# Mutations in a minibinder against a Methylobacterium YadA-like membrane anchor protein

The target is the trimeric autotransporter adhesin YadA-like C-terminal membrane anchor domain-containing protein from Methylobacterium.

Target sequence, possibly a single domain: MDRQAERFREGIALSGAITILPPNAGDRFAVSVGGAGYDGTGAASISVAARITADTLAYVGYARGPTQSLVKGGIGISFR

Starting binder: MEIFMDFEVKPDRETGEVELNISLRVETPEGEVLVIDLNPFPPEARARIFRILAEGDAGRARGIAEILRRYAPEDAEDFERLVN

Predicted complex (target, then binder):
């Protein structure tokens, strides 16, 4: 199996490992730990989500695989 | 209904280059998900989308469609169908 395929599988696992759970009603922050695997490669993550306003959520997460890492962040809103 | 702007940063240890992926994600209460690639958008258009989301105003967030129509018209149609 070539090296590029291994890196690709690790990338998929890294992205999949980051799980963002919004804070519960009444809470401002949530911390999550996640993990994912893809075709024999795995990654683990930790992330923090924060409720900025009643409708606005921001997050940042870090995932680590055997040889690579990934930082993911974002901002968004929810509404009806 | 949720609308997020997501940023992924992944260093490529073999080349030393850094991969940056910026996307807009829409999720409906029914579980539909639309992901729009924002990498091709001009930086100022991405900044406008970011500011709209940071303001937390659902009316202005639905108006992101105006920006999408200019740079990703097929995605704009899908966005409008989901948020309206």
């Amino acid at each position: 199996m070539d090296r590029q395929a291994e890196r690709f599988r690790e990338g998929i696992a890294l992205s999949g490992a980051i799980t963002i759970l919004p804070p519960n009603a009444g809470d401002r922050f949530a911390v999550s730990v996640g993990g994912a695997g893809y075709d024999g490669t795995g990654a683990a993550s930790i992330s923090v989500a924060a409720r900025i306003t009643a409708d606005t959520l921001a997050y940042v997460g870090y995932a680590r695989g055997p040889t690579q890492s990934l930082v993911k962040g974002g901002i968004g809103i929810s509404f009806r | 209904m949720e609308i997020f702007m997501d940023f992924e940063v992944k260093p490529d240890r073999e080349t030393g280059e850094v991969e940056l992926n910026i996307s807009l994600r829409v999720e409906t209460p029914e579980g539909e998900v639309l992901v729009i690639d924002l990498n091709p958008f001009p930086p100022e258009a991405r900044a406008r989308i970011f500011r709209i989301l940071a303001e937390g105003d659902a009316g202005r967030a639905r108006g992101i469609a105006e920006i999408l129509r200019r740079y990703a018209p097929e995605d704009a149609e899908d966005f409008e169908r989901l948020v309206n």

All structures and binding effects described here are predicted by computation, not measured.

## Round 1: p.Phe4Trp/p.Val18Glu/p.Asp57Asn

The binder carrying p.Phe4Trp/p.Val18Glu/p.Asp57Asn ranks about level with the starting design, which remains the template, meaning the best design so far. In the binder's first strand, Phe4 lies against target Leu57, Tyr59, Ile75 and Gly76. The larger tryptophan ring keeps these partners and adds Gly74, while binder Leu53 gains a hydrogen bond to the backbone of target Thr56. Neither Glu18 in the second strand nor Asn57 in a loop contacts the target consistently. The added contacts bring no net benefit in this combination.

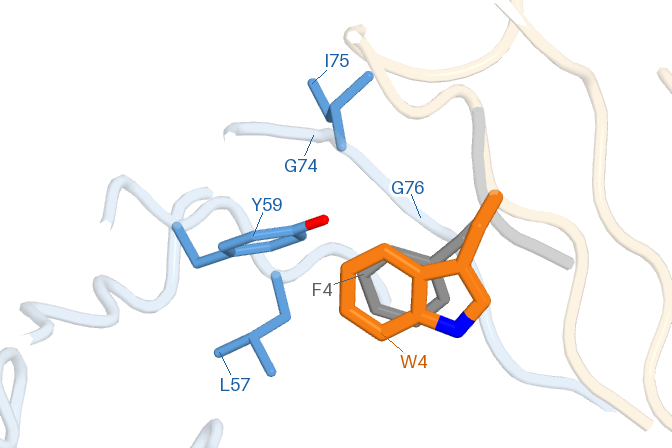
Binder mutation p.Phe4Trp, with the old side chain in gray, the new one in orange, and target Leu57, Tyr59, Gly74, Ile75 and Gly76 in blue. Each close-up shows one of several predicted models, with close polar atoms joined by dashes; the text counts only contacts that most of the models share.

## Round 2: p.Gly63Glu/p.Ile64Met

With p.Gly63Glu/p.Ile64Met, the modelled interaction is essentially unchanged, and the template stays. Both positions belong to the binder's second helix and make no persistent target contact before or after, which probably explains the indifference.

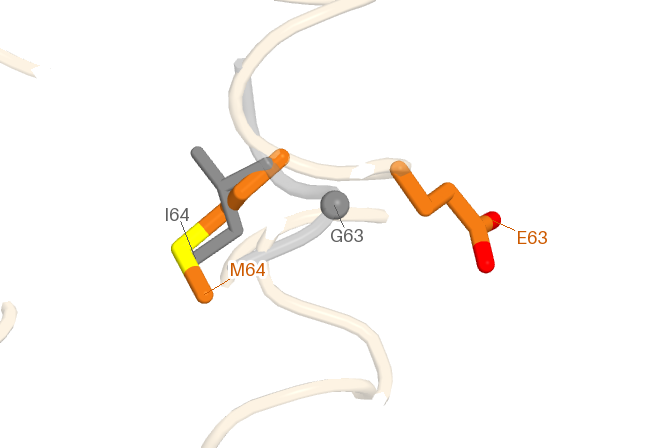
Mutations p.Gly63Glu/p.Ile64Met, with the old binder superposed on the new pose and no target residue near enough to show.

## Round 3: p.Met5Leu/p.Pro11Arg

The p.Met5Leu/p.Pro11Arg variant ranks higher and becomes the template. Leu5 keeps the backbone hydrogen bond that methionine makes with target Ile75. Further along the first strand, Pro11 only grazes target Ser69, whereas Arg11 pairs with it backbone to backbone. Proline lacks an amide hydrogen and restricts the chain's shape, so removing it plausibly lets the strand pairing extend.

Nearby, binder Asp12 now rests on target Gln68, and binder Arg13 lies against target Arg64 and bonds to the Gly65 backbone. Binder Ala58 loses contact with target Phe79. The contacts point toward position 11, although neither mutation is tested alone.

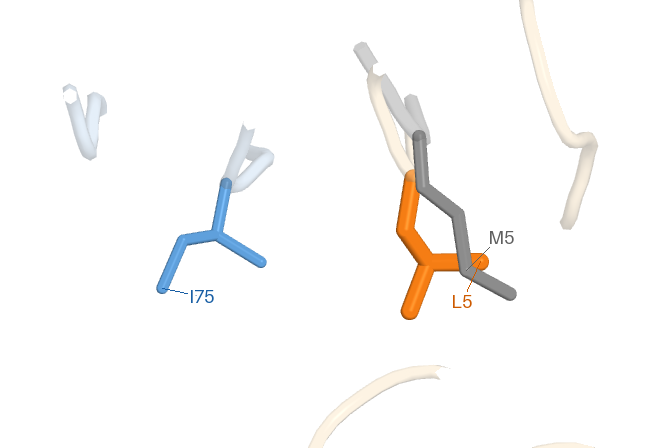
Binder mutation p.Met5Leu beside target Ile75.

## Round 4: p.Glu2Lys/p.Phe4Trp/p.Arg60Pro

Introducing p.Glu2Lys/p.Phe4Trp/p.Arg60Pro strengthens the modelled interaction, and all three mutations are carried forward. Lys2 rests on target Ser78, as the glutamate does. Trp4 covers the same patch as phenylalanine and now also reaches Ile20 in a target loop. In the binder's second helix, Pro60 gives up the arginine's salt bridge to target Asp55, keeps contact with Ile77 and adds Phe79.

Broader nonpolar packing may outweigh the lost charge pair. Credit cannot go to tryptophan alone, particularly since it is also part of the neutral combination in round 1.

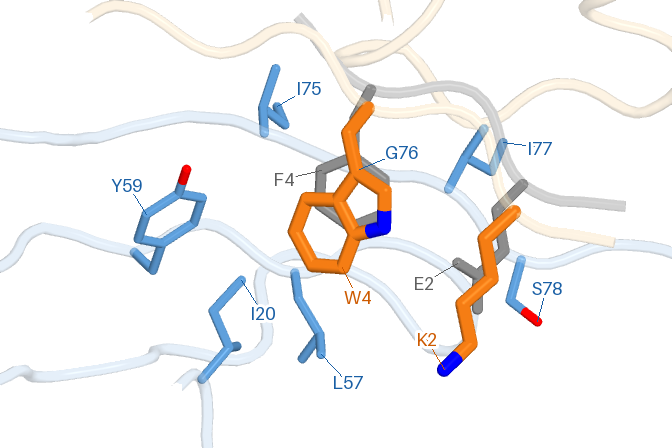
Binder mutations p.Phe4Trp and p.Glu2Lys with target Ile20, Leu57, Tyr59 and Ile75 through Ser78.

## Round 5: p.Lys10Arg

The mutation p.Lys10Arg is expected neither to help nor to hurt, and is not kept. Binder Lys10 leans on target Leu14 and Gln68, while arginine retains only Gln68. Either long, basic side chain appears adequate, and the Leu14 contact seems dispensable.

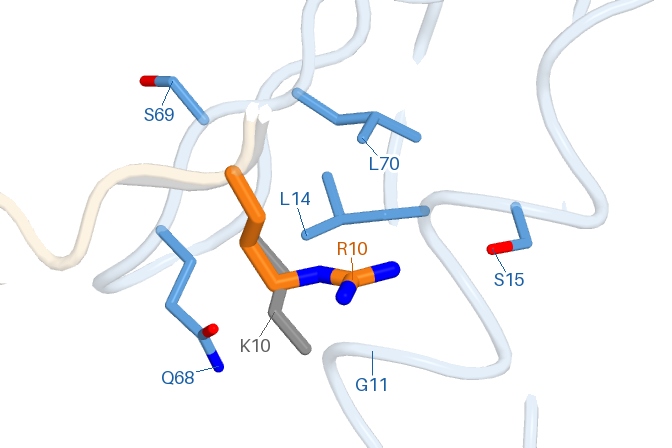
Binder mutation p.Lys10Arg among target Gly11, Leu14, Ser15, Gln68, Ser69 and Leu70.

## Round 6: p.Asp6Glu

On its own, p.Asp6Glu makes the modelled interaction stronger, and it joins the template. Both acids hydrogen-bond to target Tyr59 from the binder's first strand. Next door, binder Phe7 trades contact with target Gly74 for Lys72. Glutamate is longer by a methylene group and may reach the tyrosine while letting the strand sit more comfortably, an inference that the contacts alone cannot confirm.

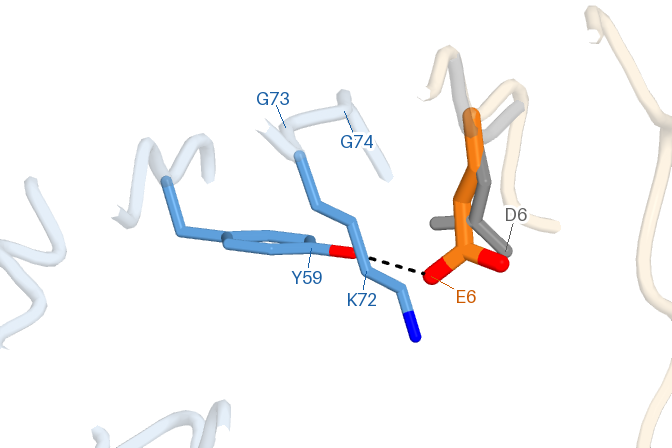
Binder mutation p.Asp6Glu with target Tyr59, Lys72, Gly73 and Gly74.

## Round 7: p.Met1Ile/p.Glu14Asp/p.Phe50Ile

The combination p.Met1Ile/p.Glu14Asp/p.Phe50Ile ranks lower and is discarded. Ile1 preserves both the backbone bond and the packing with target Phe79. However, the shorter Asp14 in the binder's loop only brushes target Thr67, and Ile50 in the first helix scarcely reaches target Ile75, where the original side chains sit firmly.

Binder Lys2 also leaves target Ser78, and Trp4 loses Ile20 and Leu57, though Glu6 gains contact with Lys72. Looser packing is a likely cause, but it cannot be traced to one mutation.

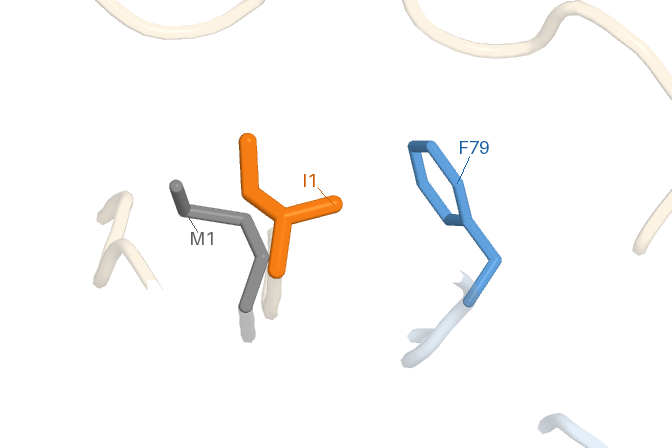
Binder mutation p.Met1Ile beside target Phe79.

## Round 8: p.Thr28Asp/p.Asp57Asn

No appreciable change in rank follows p.Thr28Asp/p.Asp57Asn, so the template stands. Position 28, in the binder's second strand, has no lasting target contact, and position 57 only skims target Ile77 with either residue. Both charge changes seem too peripheral to matter.

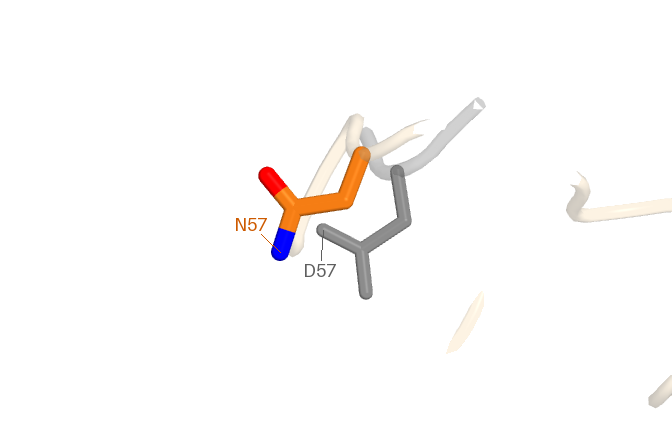
Binder mutation p.Asp57Asn, with no target residue close enough to draw.

## Round 9: p.Glu6Arg/p.Arg13Met/p.Glu14Lys

Together, p.Glu6Arg/p.Arg13Met/p.Glu14Lys are expected to hurt binding and are dropped. Arg6 loses the hydrogen bond to target Tyr59 and brings positive charge close to target Lys72. In the binder's loop, Met13 still lies against target Arg64, Thr67 and Gln68 and keeps the backbone pairing with Thr67. It cannot, however, reproduce arginine's hydrogen bonds to Ser69 and to the backbone of Gly65, Pro66 and Gln68. Lys14 retains contact with target Thr67.

Methionine does remove a like-charge pairing with target Arg64, but the lost bonds and the new repulsion at position 6 probably cost more.

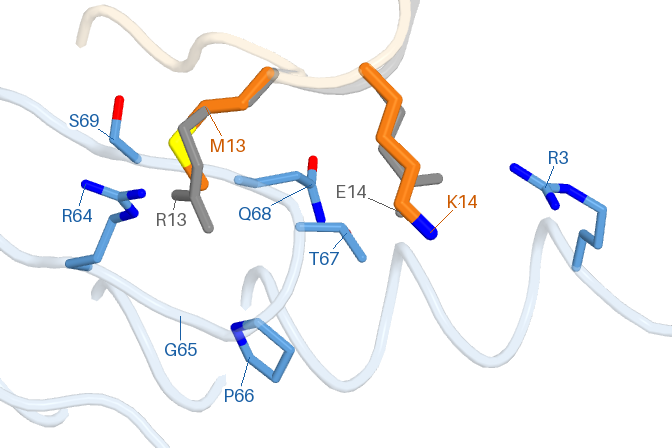
Binder mutations p.Arg13Met and p.Glu14Lys with target Arg3 and Arg64 through Ser69.

## Round 10: p.Ile22Leu

The p.Ile22Leu variant ranks much the same as the template and is set aside. It exchanges similar hydrophobic side chains in the binder's second strand, neither of which engages the target steadily.

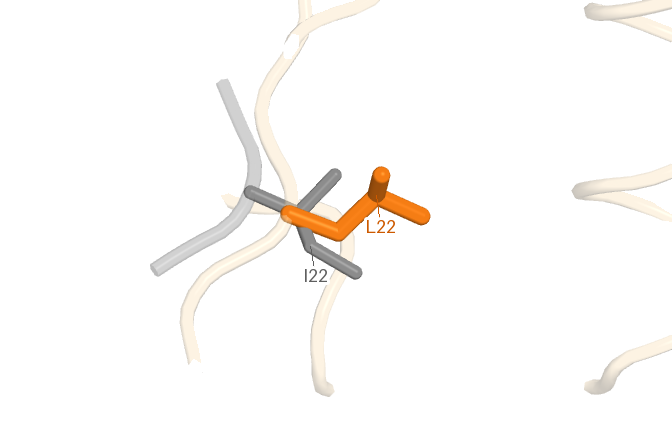
Binder mutation p.Ile22Leu, too far from the target for any of its residues to appear.

## Round 11: p.Val9Lys

After p.Val9Lys, the modelled interaction holds steady, and the template keeps valine. Both residues pair with target Val71 through the backbone, which may explain why such different side chains are tolerated. Binder Glu8 loses a hydrogen bond to target Ser15, and Lys10 loses contact with Gln68, without evident net cost.

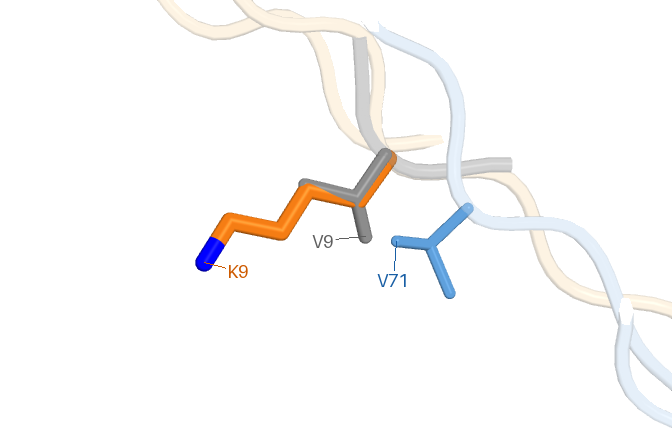
Binder mutation p.Val9Lys beside target Val71.

## Round 12: p.Gly56Leu

The single mutation p.Gly56Leu weakens the modelled interaction and is not retained. In a binder loop, Gly56 lightly touches target Thr56 and Ile77, and leucine presses against Ile77. Binder Leu53 meanwhile loses target Ile75, while Lys10 gains Leu70. The bulkier residue may displace its neighbors, or the loop may need a backbone shape that glycine adopts more easily. A new hydrophobic contact is therefore not necessarily a gain.

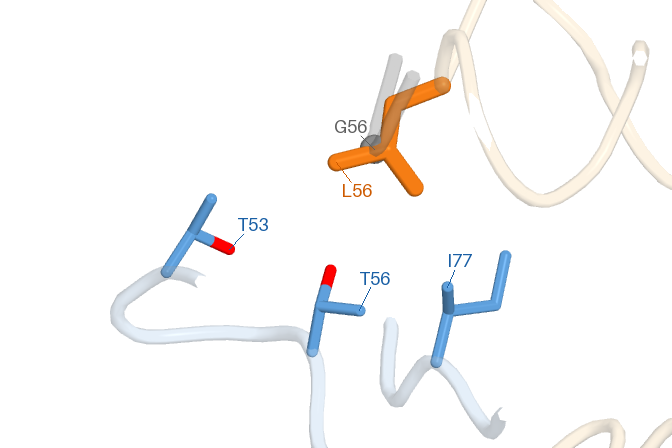
Binder mutation p.Gly56Leu with target Thr53, Thr56 and Ile77.

## Round 13: p.Lys2Arg/p.Phe7Met

With p.Lys2Arg/p.Phe7Met, the design ranks below the template, which is kept. Arg2 maintains contact with target Ser78. Met7 keeps the backbone bond to target Gly73 but loses the phenyl ring's packing against Lys72 and Gly73. Binder Trp4 also separates from target Ile20, Leu57 and Ile75, although Glu6 now touches Lys72. Glycine leaves a strand's backbone exposed, and a flat ring may cover it better than a flexible chain does, but position 7 is not isolated here.

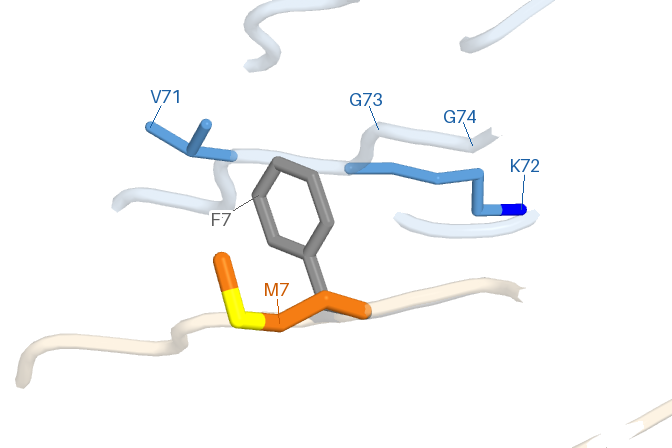
Binder mutation p.Phe7Met with target Val71, Lys72, Gly73 and Gly74.

## Round 14: p.Glu6Ala/p.Thr15Gln

The modelled interaction gets weaker with p.Glu6Ala/p.Thr15Gln, and neither mutation is adopted. Alanine cannot hydrogen-bond to target Tyr59 and makes only glancing contact with it, Gly73 and Gly74. Binder Trp4 again loses target Ile20, Leu57 and Ile75. Loop position 15 merely brushes target Arg7 as either threonine or glutamine, so position 6 is the likelier cause. This fits the preference for a long acid suggested by rounds 6 and 9.

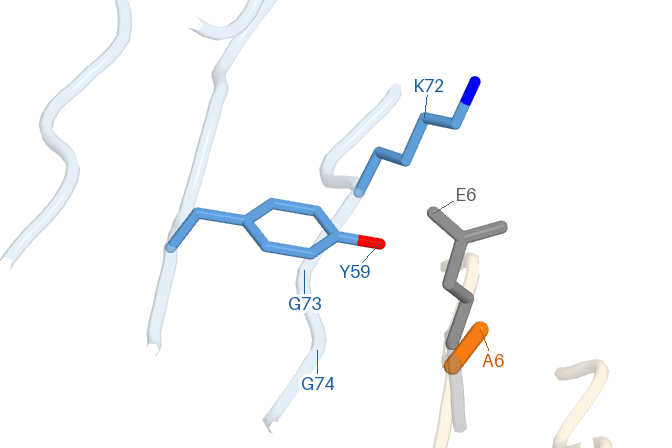
Binder mutation p.Glu6Ala with target Tyr59, Lys72, Gly73 and Gly74.

## Round 15: p.Asp57Asn

Tested alone, p.Asp57Asn leaves the ranking about where it is, and the template is unchanged. Acid and amide both have only marginal contact with target Ile77. As rounds 1 and 8 suggest, the charge at this binder loop position seems unimportant.

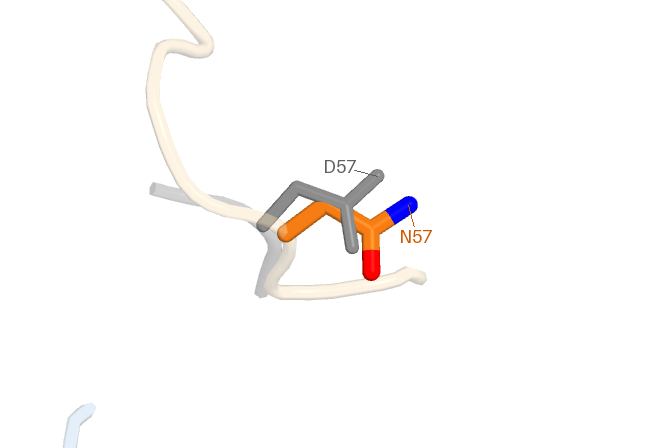
Binder mutation p.Asp57Asn, with no target residue within drawing range.

## Round 16: p.Trp4Phe/p.Arg11Met/p.Arg13Lys

The set p.Trp4Phe/p.Arg11Met/p.Arg13Lys is expected to hurt, so the template stays. Of the target patch covered by Trp4, phenylalanine retains only Gly76. Met11 preserves the backbone bond to target Ser69 and adds packing there. Lys13 keeps its backbone bond and packing with target Thr67 and still places positive charge near Arg64, but loses arginine's other hydrogen bonds and its packing against Arg64 and Gln68.

Positive charge alone thus seems unable to replace the branched guanidinium group, which can donate hydrogen bonds in several directions. The losses at positions 4 and 13 may both contribute.

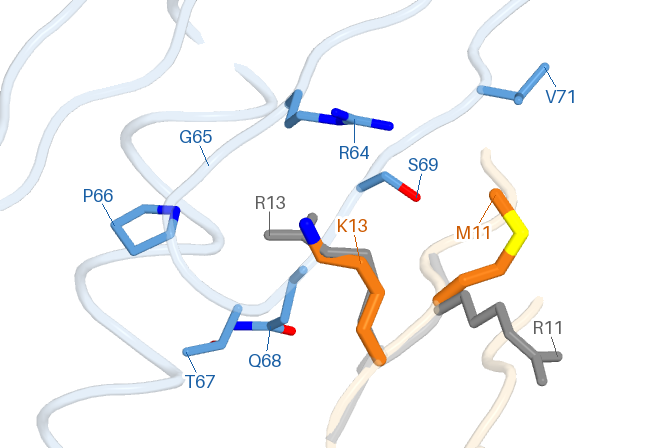
Binder mutations p.Arg13Lys and p.Arg11Met with target Arg64 through Ser69 and Val71.

## Round 17: p.Phe7Met/p.Phe50Tyr

The p.Phe7Met/p.Phe50Tyr design ranks lower and is not taken forward. Tyr50 sits against target Ile75 just as phenylalanine does. Met7 repeats the pattern of round 13: its backbone bond survives, but its packing on target Lys72 and Gly73 disappears. Binder Trp4 loses target Ile20, Leu57 and Ile75, and Glu6 gains Lys72. The same result with a different accompanying mutation implicates the loss of Phe7, though it does not prove it.

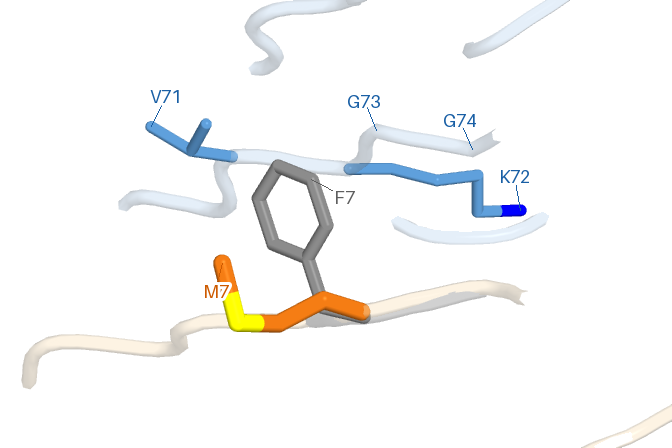
Binder mutation p.Phe7Met beside target Val71 through Gly74.

## Final design

The best design is the template from round 6, carrying p.Glu2Lys/p.Phe4Trp/p.Met5Leu/p.Asp6Glu/p.Pro11Arg/p.Arg60Pro. It ranks far higher than the starting binder, and its interface is predicted with confidence.

Final binder: MKIWLEFEVKRDRETGEVELNISLRVETPEGEVLVIDLNPFPPEARARIFRILAEGDAGPARGIAEILRRYAPEDAEDFERLVN

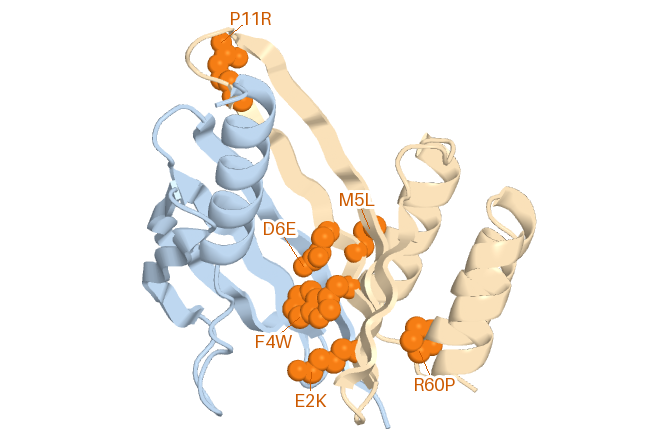
The whole final complex, with the target in pale blue, the binder in pale orange and side chains that differ from the start as orange spheres.

## What the predictions favor

The predictions favor an uninterrupted binder strand whose odd positions from 1 to 11 pair, backbone to backbone, with target Phe79, Ile77, Ile75, Gly73, Val71 and Ser69. Proline at position 11 appears best avoided, whereas position 9 accepts valine or lysine.

Along this strand, the preferred side chains are a large aromatic at position 4 for the patch around target Ile20, Leu57 and Tyr59, glutamate at position 6 for Tyr59, and phenylalanine at position 7 over Lys72 and Gly73. Just beyond it, Arg13 bonds to the target segment from Gly65 to Ser69. Binder Phe50, Leu53 and Pro60 supply nonpolar cover for target Ile75, Ile77 and Phe79.

Only the preferences for Glu6 over aspartate and Gly56 over leucine rest on single mutations; the others are inferred from combinations and contacts. On that evidence, the predictions disfavor bulk at position 56, alanine or arginine at 6, methionine at 7, methionine or lysine at 13, and changes that loosen Trp4. The mutations tried at peripheral binder positions 18, 22, 28, 57, 63 and 64 offer no apparent gain.